Interviewer: The target is a PhoU domain-containing protein from Gemmataceae: MDEIAELRDALDRLHAAMDDLVVRGVRAAGSAHLARLTSLRDEFRTAGAEHLAEKLTTLVDAVQAGERSAAGALMRAVTTFRLFDRMLTLEVARGVLAPPPPAPEFGDEDAHEEDA

The starting nanobody, numbered sequentially along its chain, is: QVQLVESGGGSVQAGGSLRLSCAASGKISSILVFGWFRQAPGKEREGVAALVARDGGAYYADSVKGRFTVSLDNAKNTVYLQMNSLKPEDTALYYCAAYFLSFGSGINYDGRSYWGQGTQVTVSA

Backbone model:
Amino acid sequence: MDEIAELRDALDRLHAAMDDLVVRGVRAAGSAHLARLTSLRDEFRTAGAEHLAEKLTTLVDAVQAGERSAAGALMRAVTTFRLFDRMLTLEVARGVLAPPPPAPEFGDEDAHEEDA
Amino acid sequence: QVQLVESGGGSVQAGGSLRLSCAASGKISSILVFGWFRQAPGKEREGVAALVARDGGAYYADSVKGRFTVSLDNAKNTVYLQMNSLKPEDTALYYCAAYFLSFGSGINYDGRSYWGQGTQVTVSA
């Protein structure tokens, strides 16, 4: 694994996987849908996005078990994803405009600048 | 893995307009945010605009708000900075930057940025 997974690519893949469930309905989810979501859950968990990974786990479990709660679990996963995506991208955008040094309260310490 | 090439700089009179271009190539599908920066002689580099690649959200420094517009042409993978109502204090070397987050180790994400060489903008009184 010589390449680092890019956050935007992972977010796009997760968005598409959840949109597919929204369109098809959670009861129509097959093993391929669940495998895709599980793989994405693991990617985000490895990266430390534990809250998003927990919501994805709850969703997969509810769909596998045929639970009536699966639609609610999907809604919560979509909401968590949108908040996570928005927060990270806005923090990067704020970093572009922030004066040096970075303000600690928006997590600028996690960002790097590199010359290309 | 990303290259950025700025163009469109030049000399104009105060009140004039210029459009800067930043052509991106390489692994551009993963870019999270584009930024425009400028550096005048004897001053620190400052950010002037940021563009969120996914949804086109645009953000501006107070000194350029209302005069500058940042945009993205996805088909050409080119970010533009439209600069209107230019003032002598806008004179600077302008840089384009592209920002990534990648999955890092532990509980954090690694931020990376790529920069162009810059294009000069000169505004005469």

Designer: Every structure and binding effect described here comes from computational prediction, not laboratory measurement.

Interviewer: Imagine a mutant that differs from the starting design, our reference, only by Y99W+Y109M. How does its affinity compare?

Designer: Its predicted affinity is lower. Both positions are in CDR3, where Y99 rests against the target's V92 and V96, and Y109 against its F84 and L88. The mutant has no reliable pose, so either the bulkier tryptophan or the loss of the ring at 109 could be responsible.

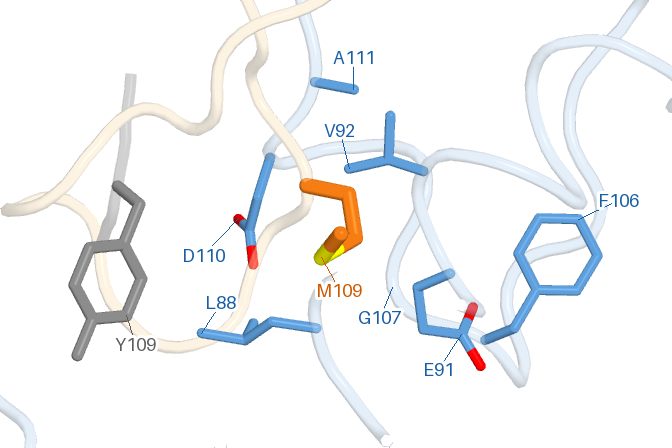
Y109M overlaid on the earlier pose near target L88, E91 and V92, with the old side chain gray, the new one orange and target residues blue. The close-ups each come from a single predicted structure, whose polar contacts are dashed; the text follows the consensus of the predictions, so the two can differ.

Interviewer: Is V52I+N108G a better binder than the reference?

Designer: Yes, it is predicted to be better, and it becomes the reference. In CDR2, V52 touches the target's T89, while the longer isoleucine reaches L90. Position 108 in CDR3 only grazes target A47, before and after. Binder K27 also gains a salt bridge to target D9, and binder R54 settles against D85. Extra hydrophobic reach may help, but the two mutations share the credit.

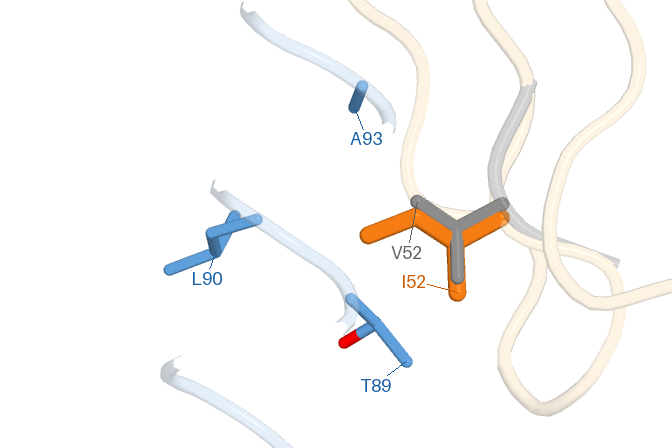
V52I beside target T89, L90 and A93.

Interviewer: With F100H, does the binder hold on more firmly?

Designer: No, much less firmly, according to the model. F100 in CDR3 lies against the target's E6, and with histidine there, no dependable pose emerges. That old contact doesn't explain so large a drop in this sequence.

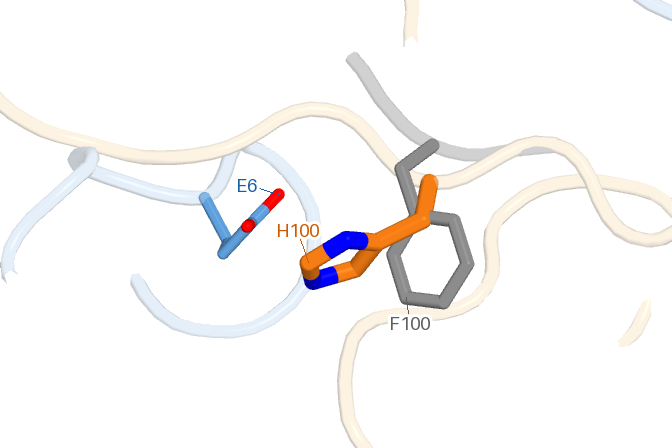
F100H overlaid on the earlier pose beside target E6.

Interviewer: Would swapping the reference for F103Y improve our hit?

Designer: No, it is a large predicted setback. F103 in CDR3 makes a backbone hydrogen bond to the target's A5 and nestles among A5, L7, A10, F44 and A47. The mutant cannot be placed with confidence. Tyrosine adds only a hydroxyl, so I infer that this greasy pocket has no room or partner for a polar tip.

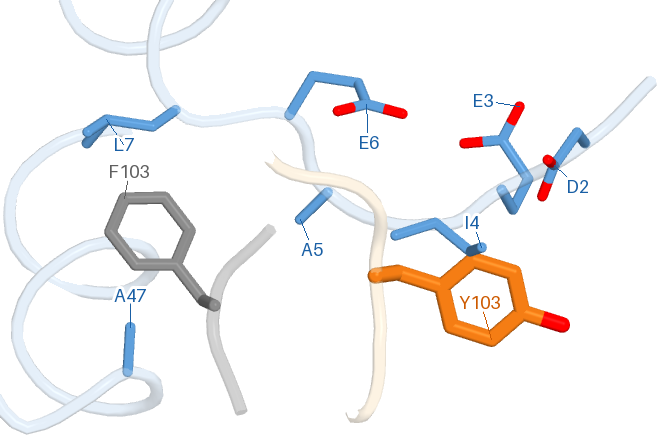
F103Y overlaid on the earlier pose near target A5, E6, L7 and A47.

Interviewer: What happens to affinity with G57E+L101V+S102V?

Designer: It is predicted to rise, and all three carry forward. G57 in CDR2 has no lasting contact, whereas glutamate forms a salt bridge with the target's R86. In CDR3, V101 keeps the backbone hydrogen bond and packing with target L7, though it gives up leucine's contacts with L88 and V92. V102 touches target E6 as well as I4. Binder K27 picks up E6, binder S30 moves its hydrogen bond from D9 to E6, and binder R54 no longer rests on D85. The new charge pair is a plausible contributor, as is valine's liking for an extended backbone, but neither is isolated.

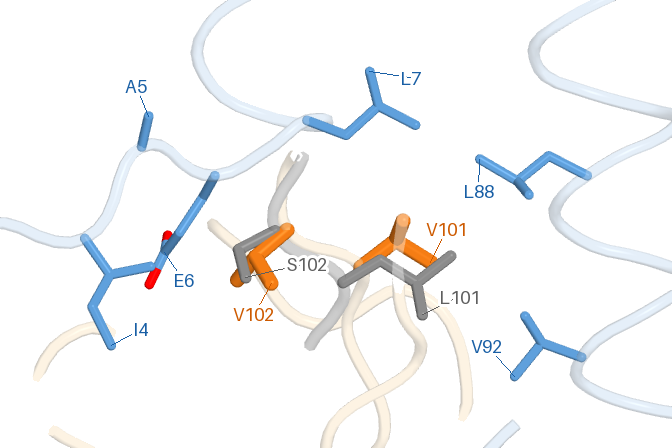
L101V+S102V among target I4, E6, L7, L88 and V92.

Interviewer: Does V33L make a better binder?

Designer: No, the model rates it far poorer. V33 in CDR1 sits against V92 and A93 on a target helix, and the leucine mutant has no convincing pose. Leucine is hydrophobic too, but it is longer and branches differently, which suggests a close fit at this spot.

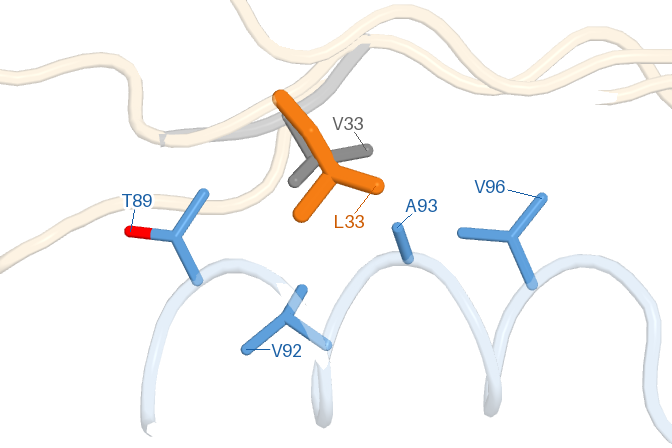
V33L overlaid on the earlier pose near target T89, V92, A93 and V96.

Interviewer: Does F103R give a firmer grip?

Designer: No, the predicted grip is much weaker, with no trustworthy pose. The target's E43 borders the phenylalanine and could in principle pair with arginine, but the other neighbours, including L7, A10 and F44, are nonpolar. Together with the tyrosine result, this suggests the pocket prefers a plain hydrophobic ring.

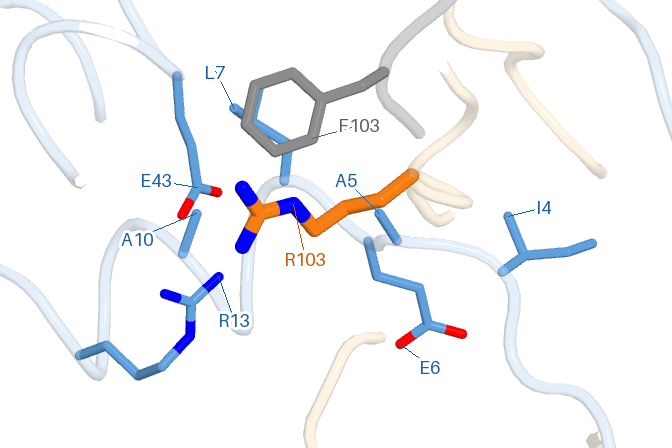
F103R overlaid on the earlier pose near target L7, A10, R13 and E43.

Interviewer: Would moving to S113D be an improvement?

Designer: No, it is computed to be a major setback. S113 in CDR3 has no steady contact with the target, yet the mutant's pose becomes uncertain. The contacts give no explanation. An added negative charge might disturb the loop or repel this acidic target, but that is conjecture.

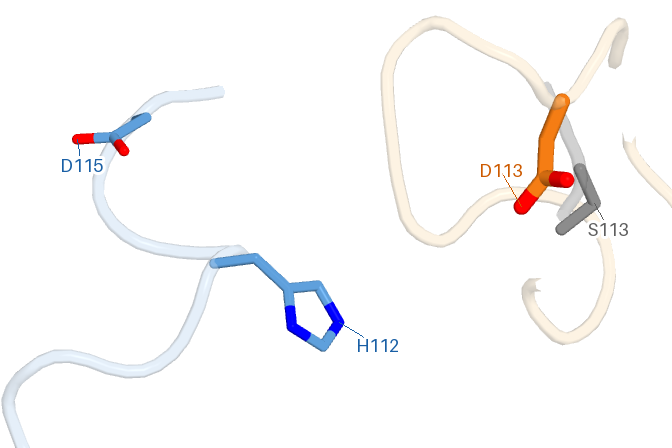
S113D with target H112 and D115.

Interviewer: How does the affinity of A50W+I52Q compare?

Designer: It is predicted to be far lower. In CDR2, little A50 fits against the target's A93 and V96, and I52 now lies on T89. The mutant yields no reliable pose. Tryptophan may crowd the helix, and glutamine puts a polar group where a hydrophobic one packs, so either could do the damage.

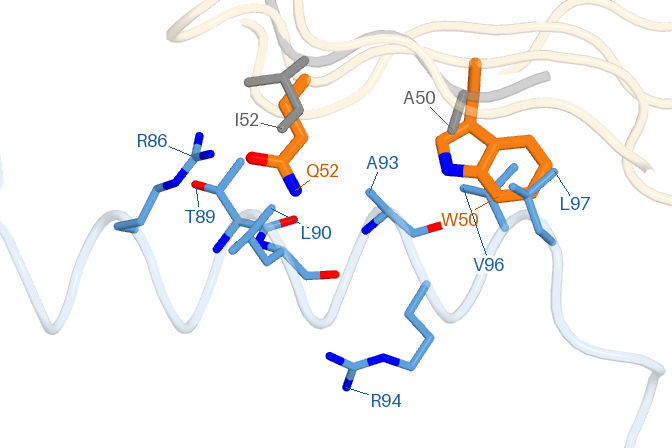
A50W+I52Q overlaid on the earlier pose near target T89, L90, A93 and V96.

Interviewer: Is V33I+Y99M+V102I the better binder?

Designer: No, it is modelled as much poorer, without a settled pose. In the reference, V33 and Y99 cover the target's V92, A93 and V96, while V102 touches its I4 and E6. All the replacements are hydrophobic, so that property alone seems insufficient. A larger residue at 33 again accompanies a drop, though the other two mutations could also matter.

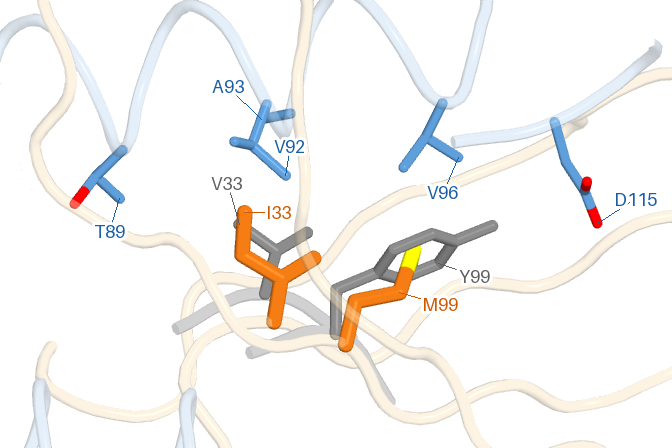
V33I+Y99M near target T89, V92, A93 and V96.

Interviewer: Would R112Y+S113A hold the target more firmly?

Designer: No, far less firmly in the prediction, and its placement is unclear. In CDR3, R112 only brushes the target's I4 in the reference, and S113 has no lasting partner. Such slight contacts don't account for the loss. Removing a positive charge might matter against an acidic target, but neither mutation is tested alone.

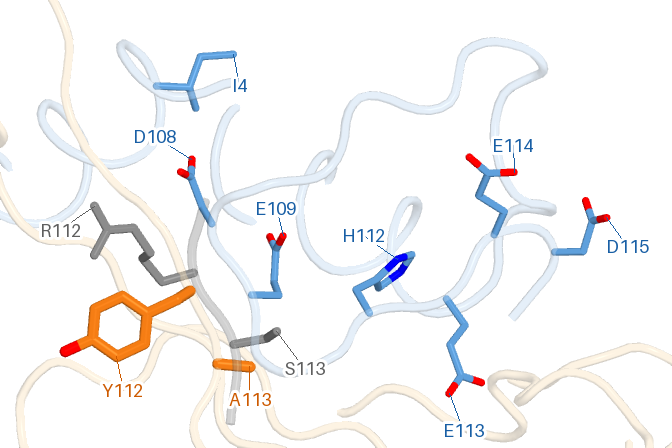
R112Y+S113A with target I4, D108, E109, H112 and D115.

Interviewer: Would switching to Y99H improve the hit?

Designer: Yes, it is a predicted improvement and becomes the reference. Histidine lies against the target's V92 and V96, just as tyrosine does. This single mutation earns the credit, although the unchanged contacts don't show why. Perhaps a smaller side chain fits this patch more comfortably.

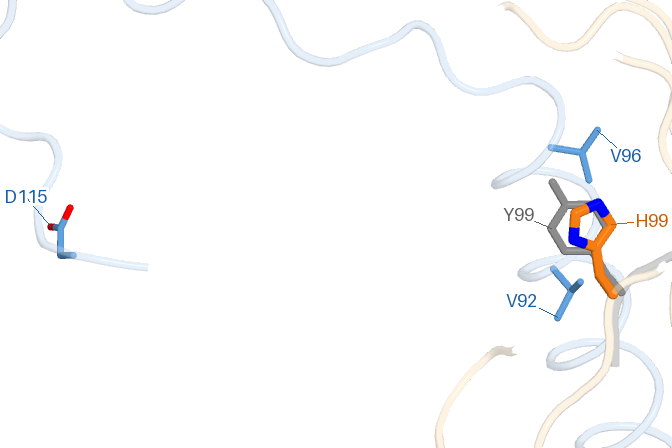
Y99H with target V92, V96 and D115.

Interviewer: Where does H99L+D110E+S113A leave the affinity?

Designer: Higher, by the model's estimate, so this is the new reference. Leucine keeps the packing on the target's V92 and V96, which shows that a ring is not essential at 99. CDR3 positions 110 and 113 have no steady contact before or after. The pose shifts, with binder F103 gaining target E6 and binder S30 losing its hydrogen bond to that residue. I can't assign the gain to one mutation, but alanine at 113 is evidently tolerated here.

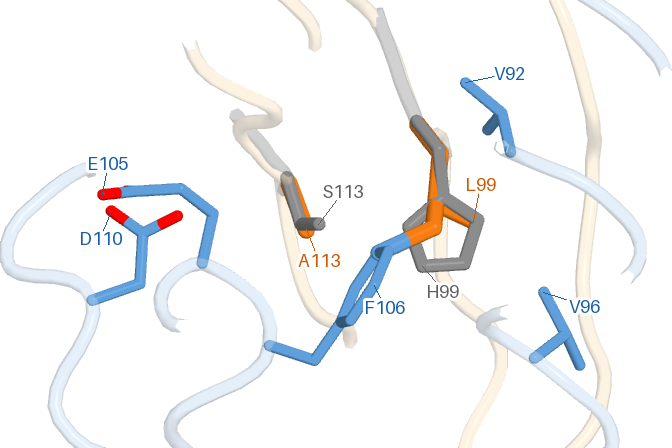
H99L+S113A near target V92, V96 and F106, with the old binder overlaid on the new pose.

Interviewer: Does E57R+L99I bind better than that?

Designer: No, it is predicted to bind far worse, and no clear pose emerges. Arginine replaces the glutamate that pairs with the target's R86, so an attraction would probably become a repulsion. Isoleucine also branches closer to the backbone than leucine and may sit differently on target V92 and V96. The charge reversal is my main suspect, though it isn't isolated.

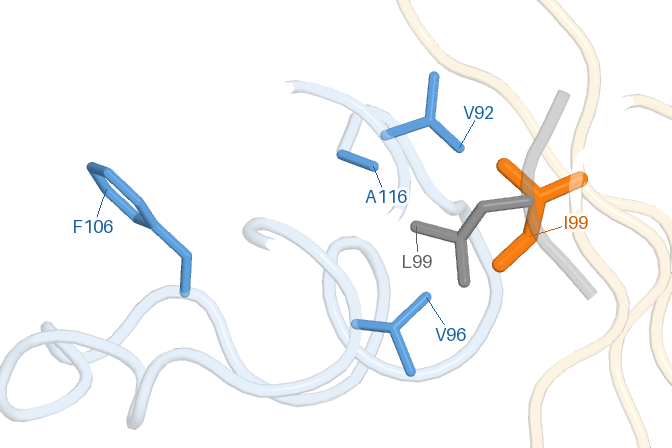
L99I near target V92, V96 and F106.

Interviewer: With G108I+Y114N, is the hold any firmer?

Designer: No, the computed hold is looser. In the reference, G108 makes a backbone hydrogen bond to the target's T46. Isoleucine trades it for packing on target A47 and G48, and binder F100 loses touch with E6. Position 114, at the end of CDR3, has no steady contact either way. Glycine may let the loop approach closely enough for that bond, though Y114N could contribute to the loss.

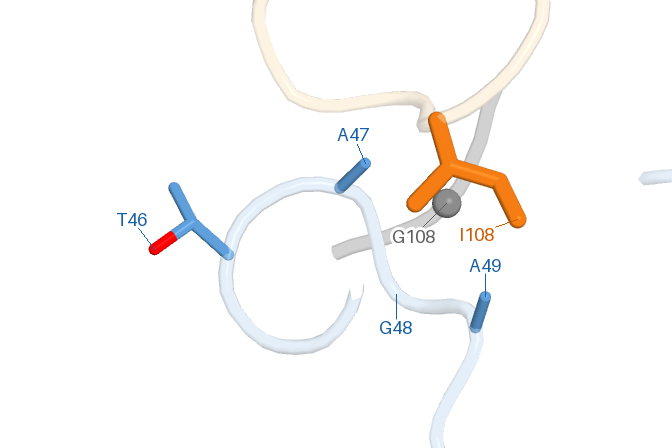
G108I beside target T46, A47, G48 and A49.

Interviewer: Would adopting K27R+Y109F be a step forward?

Designer: No, it is a predicted step back. In CDR1, arginine keeps lysine's salt bridges to the target's E6 and D9 but loses its packing on E6. Y109 touches target L7, A47 and L88, and phenylalanine exchanges L88 for F84. Binder L32 and V101 also lose L88, which both touch in the reference, and binder F103 leaves E6. New contacts from F103 to target F44 and from G108 to A47's backbone apparently don't compensate. Uncovering L88 may be the cost, whichever mutation causes it.

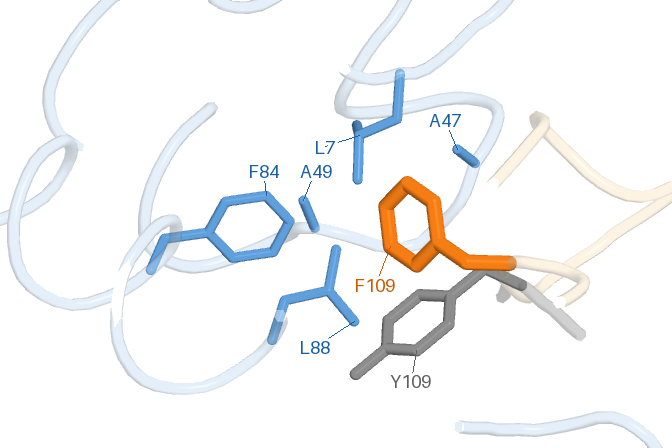
Y109F among target L7, A47, F84 and L88.

Interviewer: How does E57L+Y109V compare in affinity?

Designer: Its modelled affinity is much lower. Leucine cannot form the salt bridge with the target's R86 and finds no steady partner. Valine keeps only target A47, giving up L7 and L88. The pose shifts and binder S30 regains its hydrogen bond to target E6, but that seems little return for losing both a charge pair and hydrophobic coverage.

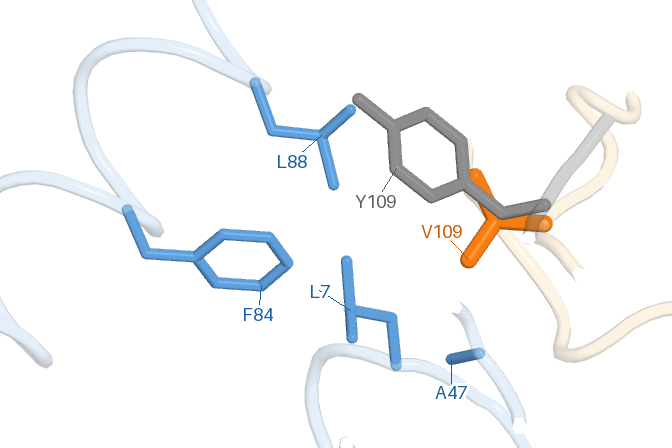
Y109V with target L7, A47, F84 and L88.

Interviewer: Is L99H+F100H a better binder than the reference?

Designer: Yes, it is predicted to be better, and both mutations are kept. H99 stays on the target's V92 and V96. H100 packs on target E6 as phenylalanine does, and adds a hydrogen bond to it. Binder S30 gains packing on E6, while binder K27 loses its salt bridge there and V102 loses its contact. F100H alone is strongly unfavorable in the earlier sequence, so its effect appears to depend on the surrounding residues, several of which now differ.

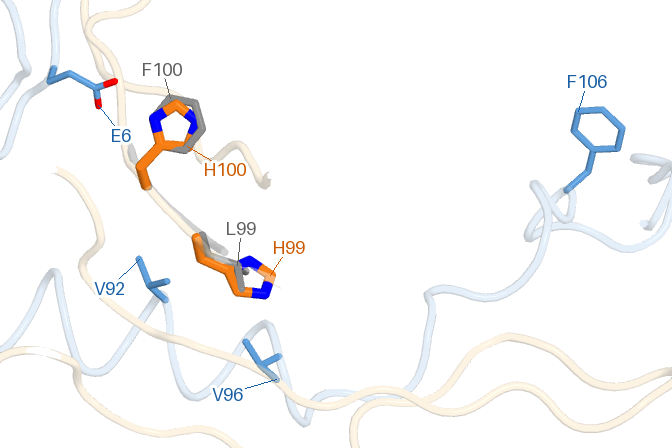
L99H+F100H with target E6, V92, V96 and F106.

Interviewer: Which design comes out best overall?

Designer: That last mutant, with a confidently modelled interface and far better predicted binding than the start. It carries V52I+G57E+Y99H+F100H+L101V+S102V+N108G+D110E+S113A, and its sequence is: QVQLVESGGGSVQAGGSLRLSCAASGKISSILVFGWFRQAPGKEREGVAALIARDGEAYYADSVKGRFTVSLDNAKNTVYLQMNSLKPEDTALYYCAAHHVVFGSGIGYEGRAYWGQGTQVTVSA

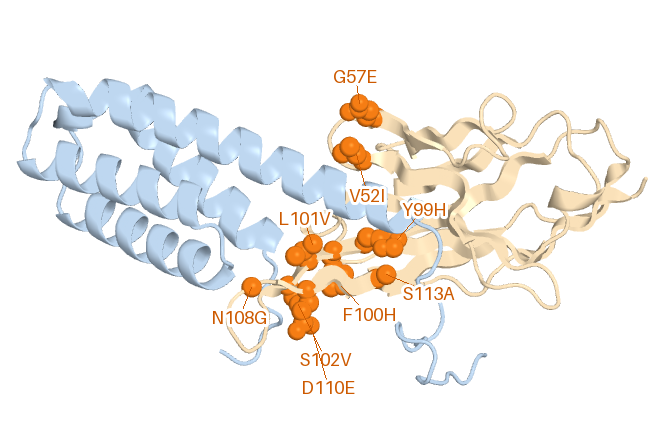
The whole final complex, with the target pale blue, the binder pale orange and side chains that differ from the start as orange spheres.

Interviewer: What does this target want from a binder?

Designer: The predictions favor a CDR3 that runs along the target's N-terminal stretch, with backbone hydrogen bonds from binder V101 to L7 and from F103 to A5. They favor phenylalanine at 103 in its nonpolar pocket, glycine at 108 beside target T46, and tyrosine at 109 over target L7, A47, F84 and L88. Histidine at 100 can hydrogen-bond to target E6, but is favored only in the later sequence.

Along the target helix from T89 to L97, they favor closely fitting side chains: the binder's V33, A50 and I52, with histidine or leucine at 99. Around these, they favor complementary charges, with binder D55 and E57 facing target R86, K27 facing D9, and R54 facing D12.

The clearest things to avoid, from single mutations, are tyrosine or arginine at 103, leucine at 33 and aspartate at 113. Combined mutations also argue, less certainly, against bulk at 50 or 108, losing the acid at 57, and replacing Y109 or R112.